# A nanobody against a bacterial ABM domain protein

The starting design is a 112-residue nanobody directed at an ABM domain-containing protein from the candidate phyla of Bacteria. Nothing here is measured: every structure and every effect on binding is predicted.

Target sequence: MFFFTDLLINYFFVNYFCMVITTLESIVKEKKWKTLQGAYRNLAKTSKNRPSESFLIQSLDNPSLWRIISIWKDMETLQKVRESGKTPTGILIFREAGAEPTLTIFDVKGIL

Starting design: EVQLVESGGGLVQAGGSLRLSCVASGISDDMERAAWYRQPPGNERDWVATISDDLPYYADSVKGRFTVSRDNAKNTLYLQMNSLEPEDTATYYCWDLERDIWGQGTLVTVSS

In silico complex, binder last:
Amino acid sequence: MFFFTDLLINYFFVNYFCMVITTLESIVKEKKWKTLQGAYRNLAKTSKNRPSESFLIQSLDNPSLWRIISIWKDMETLQKVRESGKTPTGILIFREAGAEPTLTIFDVKGIL
Amino acid sequence: EVQLVESGGGLVQAGGSLRLSCVASGISDDMERAAWYRQPPGNERDWVATISDDLPYYADSVKGRFTVSRDNAKNTLYLQMNSLEPEDTATYYCWDLERDIWGQGTLVTVSS
């Protein structure tokens, strides 16, 4: 039965299809791994336009490879950060650790 | 050219107070996000406090003892440090997060 759930289903579809995922990635020198983790913890608190979820991850196959994965509720929220003219928080986090990250942006095409 | 200059450091007895200043020159906009970090002797830089759109954020170790503030008319960031402890001994740096620039640091020494 989907009559009551039409609005609820439409609400879920809008939220899921609007999501955008960003990846900031860099090699980080081992002596800076603690610095990177501290910067992530400290700077995320201060950001106005935050992602819905954020992850700092380290590659198991190449431990010097680090990423910040961010889930944004919609492109508008991400564009506010990108169009601000200010250095995004994720980039500042990597730069504190002496790294310059590469940004990749993904549209979400499916969720299980 | 934007420059940040810290001042107000010095030698103080445990339980004392100091007020640090960070004067920004060559800026055309306010310091919307600005921070204090400190580097204890022989250690990495640690986050102390951030001010973002007049909202202050503090590391647990300084909450209730330190107050961050700014005067946009003077392009100055302040750190009021009360109830100083020997563990607060460090070089204190200011950081303009949006422009990603650091000051040169000012030394604070807290003696027993």

Numbering runs sequentially along each chain, rather than by an antibody scheme. The binder's Arg33 in CDR1 and Thr50, Ser52 and Tyr57 in CDR2 gather around target Thr46. In CDR3, Trp95, Leu97 and Asp100 cover target Leu92, while Glu98 rests against target Lys86. Binder Glu32, Asp53 and Asp100 form salt bridges with target Lys86, Lys48 and Arg95, respectively. From the framework, Tyr37 hydrogen-bonds to target Glu96 and Trp47 leans on target Asn42.

Each step makes replacements in the reference, the best design so far.

Step 1. The predicted affinity conferred by alanine in place of Thr50 trails that of the reference. Threonine sits against target Thr46, and the smaller alanine may give up some of that contact. The variant has no reliable placement on the target to confirm this, and Thr50 stays.

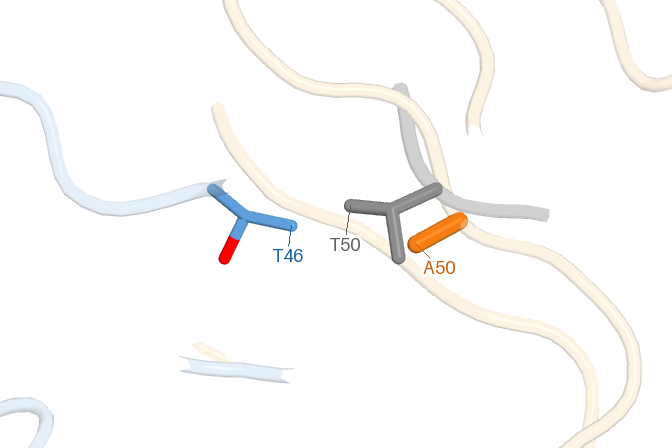
Alanine in place of Thr50 beside target Thr46, with the old side chain gray, the new one orange and the target blue. Only one of the repeated predictions is pictured each time, with dashes for its possible hydrogen bonds; only those that persist from model to model count as bonds in the text.

Step 2. Carrying histidine in place of Ser52 and valine in place of Leu97, the nanobody is predicted to be a weaker binder than the reference. Ser52 hydrogen-bonds to the backbone of target Thr46, and Leu97 meets target Leu92. Histidine may crowd the first site or valine fall short at the second, but the new contacts are uncertain. Neither is kept.

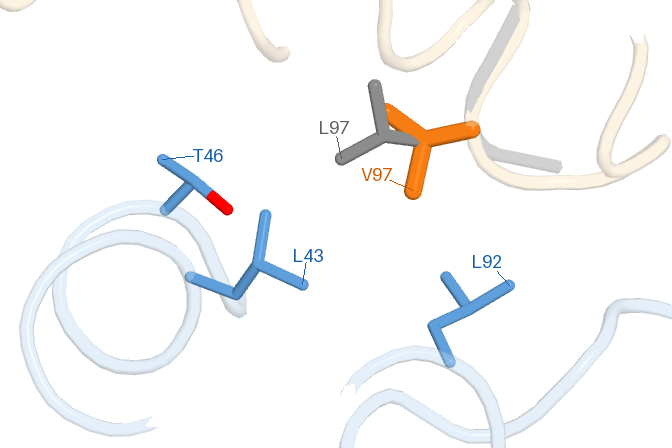
Valine in place of Leu97, overlaid on the reference pose near target Leu43, Thr46 and Leu92.

Step 3. In terms of predicted binding, histidine in place of Ser52 with serine in place of Tyr57 is a setback. Both original residues touch target Thr46, and the variant cannot be placed with confidence. Histidine is common to this loss and the last, but removing the aromatic ring could matter as well. The reference stands.

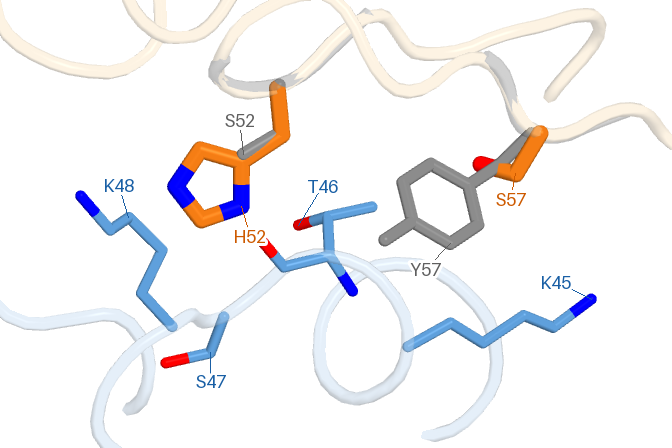
Histidine in place of Ser52 and serine in place of Tyr57, overlaid on the reference pose along target Lys45 to Lys48.

Step 4. With serine in place of Tyr57, alanine in place of Trp95, valine in place of Leu97 and leucine in place of Glu98, the modelled association seems to deteriorate. The original side chains cover target Thr46, Leu43, Leu92 and Lys86. No dependable pose emerges, perhaps because so much bulk goes at once, and the set is dropped.

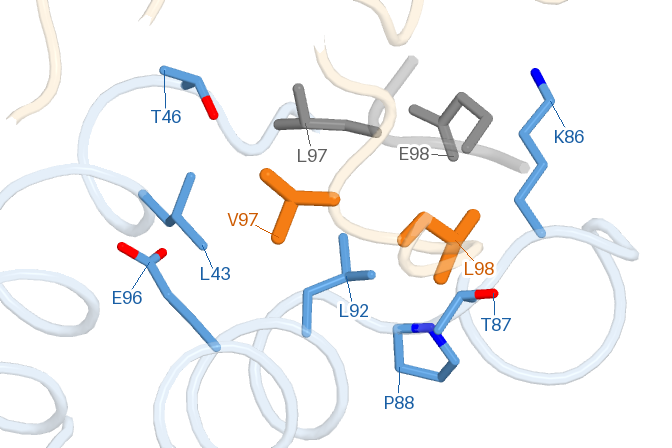
Valine in place of Leu97 and leucine in place of Glu98, overlaid on the reference pose near target Leu43, Lys86 and Leu92.

Step 5. Once aspartate stands in place of Glu98, the binder is predicted to hold the target far more tightly. Glutamate merely rests on target Lys86, whereas aspartate also forms a salt bridge with it, and its backbone hydrogen-bonds to target Thr87. Binder Arg33 gains a bond to the Thr87 backbone too. In this setting, the shorter side chain plausibly aligns the charges and lets CDR3 settle against the target loop. This becomes the reference.

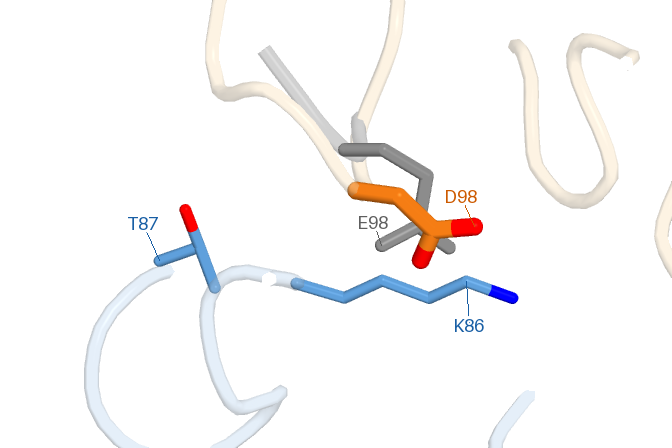
Aspartate in place of Glu98, with target Lys86 and Thr87.

Step 6. The computed affinity conferred by isoleucine in place of Arg33 and arginine in place of Ser52 falls far below that of the reference. Arg33 lies on target Thr46 and hydrogen-bonds to target Thr87 and Thr89, bonds an isoleucine side chain cannot make. Arginine may also be too large for serine's spot beside Thr46. The new pose is unresolved, and both are discarded.

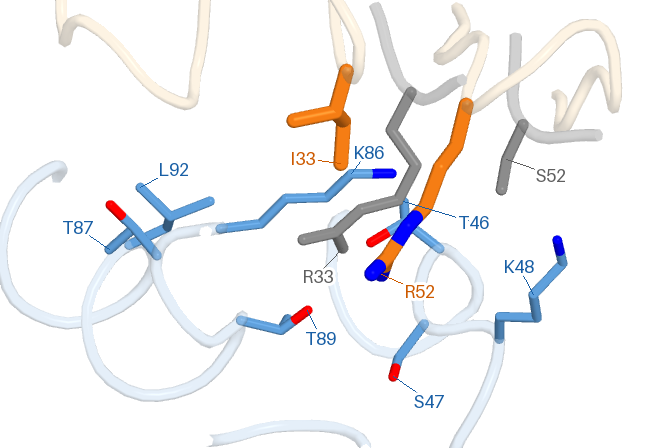
Isoleucine in place of Arg33 and arginine in place of Ser52, near target Thr46, Lys48, Thr87 and Thr89.

Step 7. Carrying tyrosines in place of Glu32, Arg33 and Leu97, and threonine in place of Asp100, the nanobody is expected to be a far weaker binder. The replacements remove the charges that pair with target Lys86 and Arg95, along with the arginine that bonds to target Thr87 and Thr89. With no trustworthy pose, the loss cannot be apportioned. None is kept.

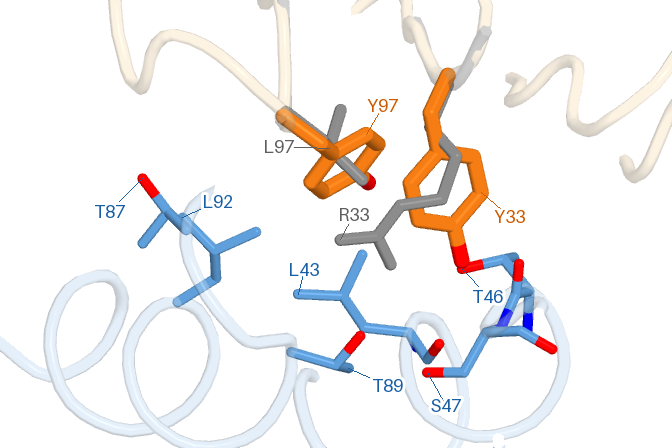
Tyrosines in place of Arg33 and Leu97, overlaid on the reference pose near target Thr46, Thr89 and Leu92.

Step 8. In terms of predicted binding, threonine in place of Ser28, aspartate in place of Glu32, alanine in place of Thr50 and threonine in place of Leu55 together improve on the reference. Asp32 pairs with target Lys48 as well as Lys86, and binder Tyr57 gains a hydrogen bond to the backbone of target Lys45. Binder positions 28 and 55 make no lasting contact before or after. Ala50, unfavorable alone in step 1, only grazes target Thr46, so the new polar contacts may outweigh its cost. No replacement earns sole credit, and all four enter the reference.

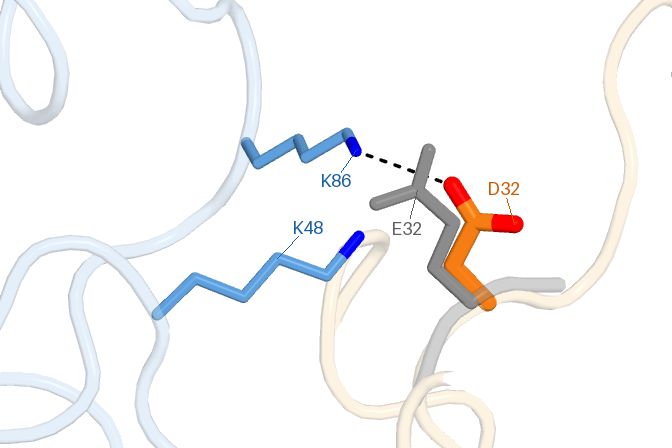
Aspartate in place of Glu32, with target Lys48 and Lys86.

Step 9. With isoleucine in place of Arg33, the modelled association seems to deteriorate sharply, and the variant is dropped. This time the replacement is alone, so the loss belongs to it. Although the new pose is uncertain, the likely cause is that a short hydrocarbon cannot reproduce arginine's hydrogen bonds to target Thr46, Thr87 and Thr89.

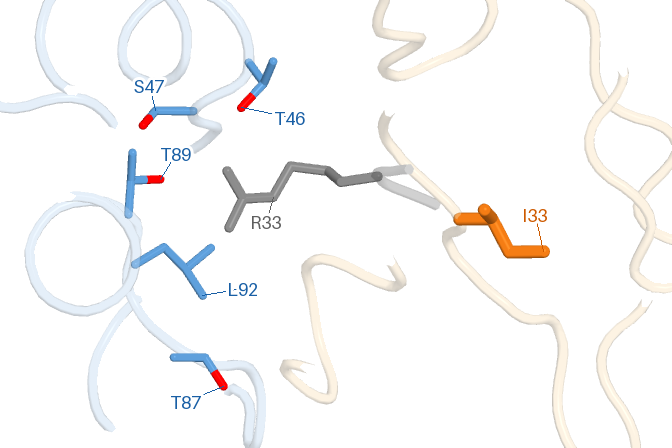
Isoleucine in place of Arg33, overlaid on the reference pose near target Thr46, Thr87 and Thr89.

Step 10. Once alanine stands in place of Ser52 and tyrosine in place of Asp53, the binder is predicted to hold the target far more loosely. Alanine still touches target Thr46 and tyrosine still touches target Lys48, but the hydrogen bond and salt bridge are gone. Contact alone appears to be a poor substitute for polar pairing here. The reference is unchanged.

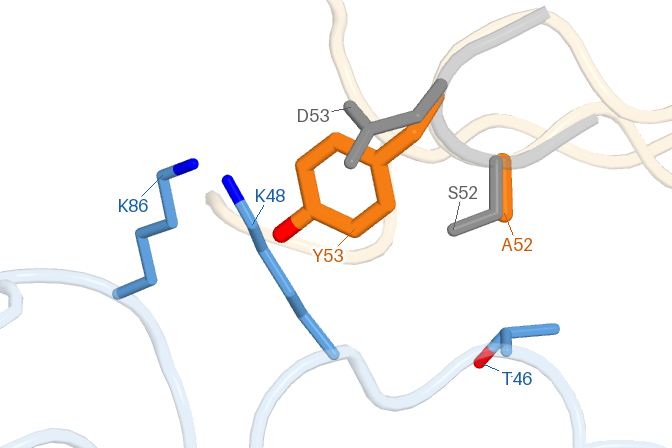
Alanine in place of Ser52 and tyrosine in place of Asp53, with target Thr46, Lys48 and Lys86.

Step 11. The predicted affinity conferred by asparagine in place of Asp98 and leucine in place of Asp100 trails that of the reference by a wide margin. The aspartates pair with target Lys86 and Arg95, so neutralizing both may loosen CDR3, though the variant's contacts cannot be read reliably. Both aspartates stay.

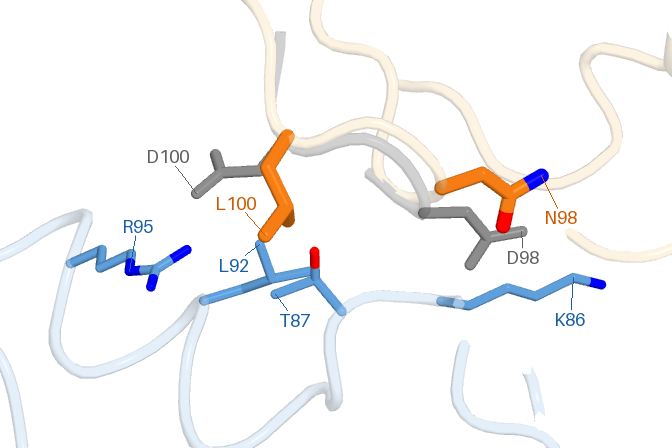
Asparagine in place of Asp98 and leucine in place of Asp100, overlaid on the reference pose near target Lys86, Thr87, Leu92 and Arg95.

Step 12. Carrying tyrosine in place of Arg33, asparagine in place of Ser52, lysine in place of Tyr57 and threonine in place of Asp98, the nanobody is computed to be a far weaker binder. The replaced residues bond to target Lys45, Thr46, Lys86, Thr87 and Thr89, so much of the polar interface is probably disturbed. The variant has no clear placement and is set aside.

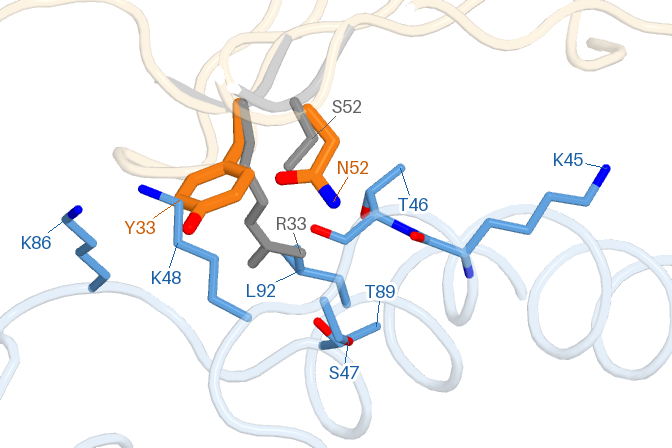
Tyrosine in place of Arg33 and asparagine in place of Ser52, overlaid on the reference pose near target Thr46, Lys48 and Thr89.

Step 13. In terms of predicted binding, arginine in place of Asp32, lysine in place of Asp53, glutamate in place of Asp98 and glycine in place of Arg99 amount to a large setback. Positive charges replace the partners of target Lys48 and Lys86, suggesting repulsion, and step 5 is undone. Arg99 only brushes target Thr87. The new arrangement is uncertain, and nothing carries forward.

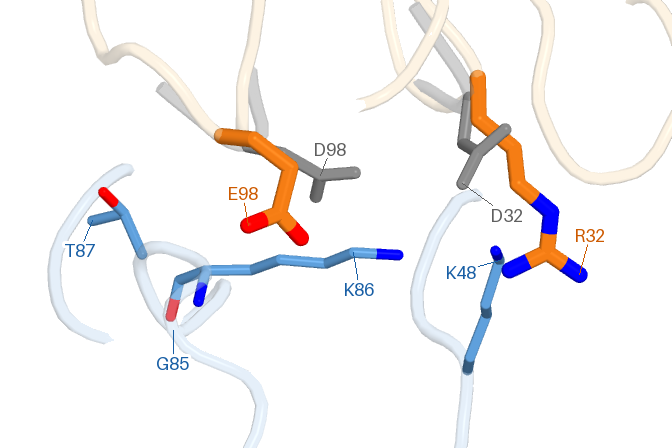
Arginine in place of Asp32 and glutamate in place of Asp98, overlaid on the reference pose near target Lys48, Lys86 and Thr87.

Step 14. With arginine in place of Trp95 and glutamine in place of Asp98, the modelled association seems to improve. Tryptophan lies on target Leu43 and Leu92, while arginine keeps the Leu92 contact, bonds to its backbone and forms a salt bridge with target Glu96. Gln98 trades the salt bridge with target Lys86 for a hydrogen bond and retains the backbone pairing with target Thr87. Binder Asp32 also loses its bridge to Lys86, and Arg33 exchanges its bond to Thr87 for bonds to the backbones of target Leu43 and Thr46. The new charge pair may offset the losses, but neither replacement is tested alone. Both enter the reference.

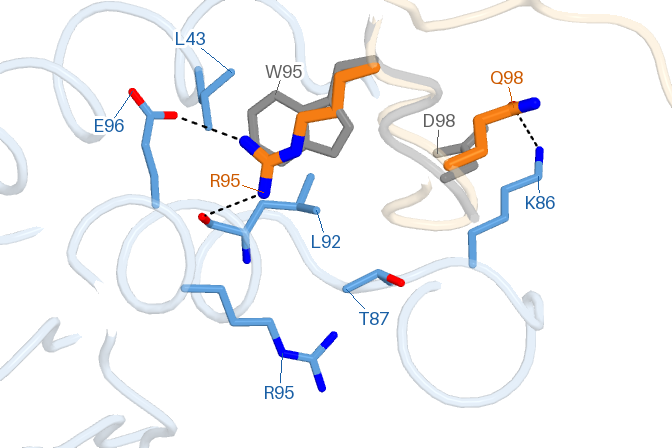
Arginine in place of Trp95 and glutamine in place of Asp98, with target Lys86, Thr87, Leu92 and Glu96.

Step 15. Once it has phenylalanine in place of Arg33, proline in place of Ser52, lysine in place of Tyr57 and glutamate in place of its own Arg95, the binder is predicted to hold far more loosely. Hydrogen-bonding groups around target Thr46 disappear, and glutamate would face the like charge of target Glu96. Either could contribute, though no firm pose shows it. The set is dropped.

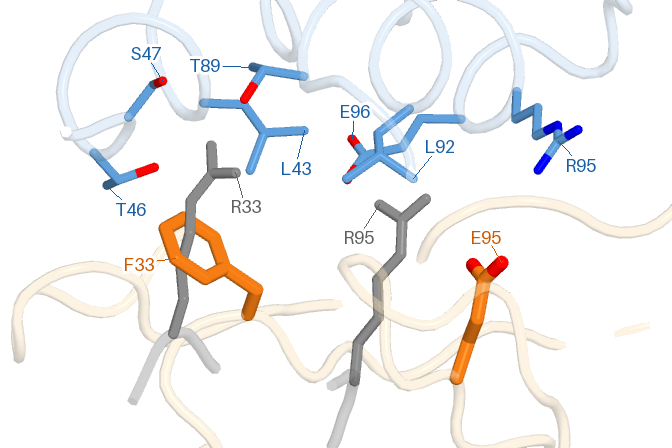
Phenylalanine in place of Arg33 and glutamate in place of binder Arg95, near target Thr46, Thr89, Leu92 and Glu96.

Step 16. The computed affinity conferred by lysine in place of Arg33, asparagines in place of Asp53 and Asp100, and phenylalanine in place of Tyr57 lies far below that of the reference. These look conservative, yet they remove arginine's branched bonding group, the charges facing target Lys48 and Arg95, and the hydroxyl that likely bonds to target Lys45. The pose is unresolved, but similar shape appears insufficient. None is kept.

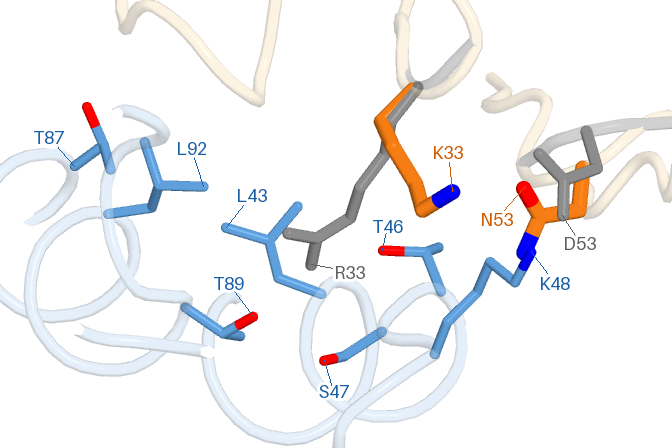
Lysine in place of Arg33 and asparagine in place of Asp53, overlaid on the reference pose near target Thr46, Lys48 and Thr89.

The best design is that of step 14, carrying Thr28, Asp32, Ala50, Thr55, Arg95 and Gln98. It is predicted to bind far better than the start. Its interface is modelled with confidence and includes a salt bridge from framework Glu44 to target Lys32.

Final design: EVQLVESGGGLVQAGGSLRLSCVASGITDDMDRAAWYRQPPGNERDWVAAISDDTPYYADSVKGRFTVSRDNAKNTLYLQMNSLEPEDTATYYCRDLQRDIWGQGTLVTVSS

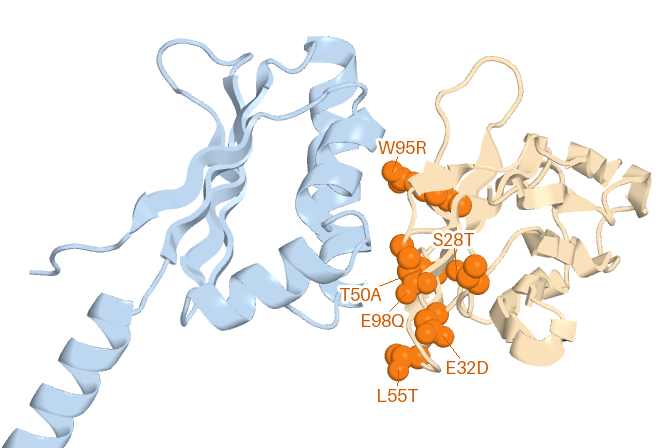
The final complex, with the target pale blue, the binder pale orange and side chains that differ from the start as orange spheres.

The predictions favor a binder that matches this target's charges and hydrogen-bonds to its backbone. Arg33, reaching target Thr46 and Thr89, has the clearest support. Grouped replacements also point to a small hydroxyl side chain at binder position 52, tyrosine at 57, and acids at 53 and 100 facing target Lys48 and Arg95. Leucine at 97 covers target Leu43 and Leu92. Position 98 does well with a polar partner for target Lys86 and backbone pairing with target Thr87: aspartate, or glutamine when binder Arg95 reaches target Glu96. The predictions disfavor replacing Arg33, setting like charges opposite each other, and stripping polar groups from several contacts at once, even when shape is preserved.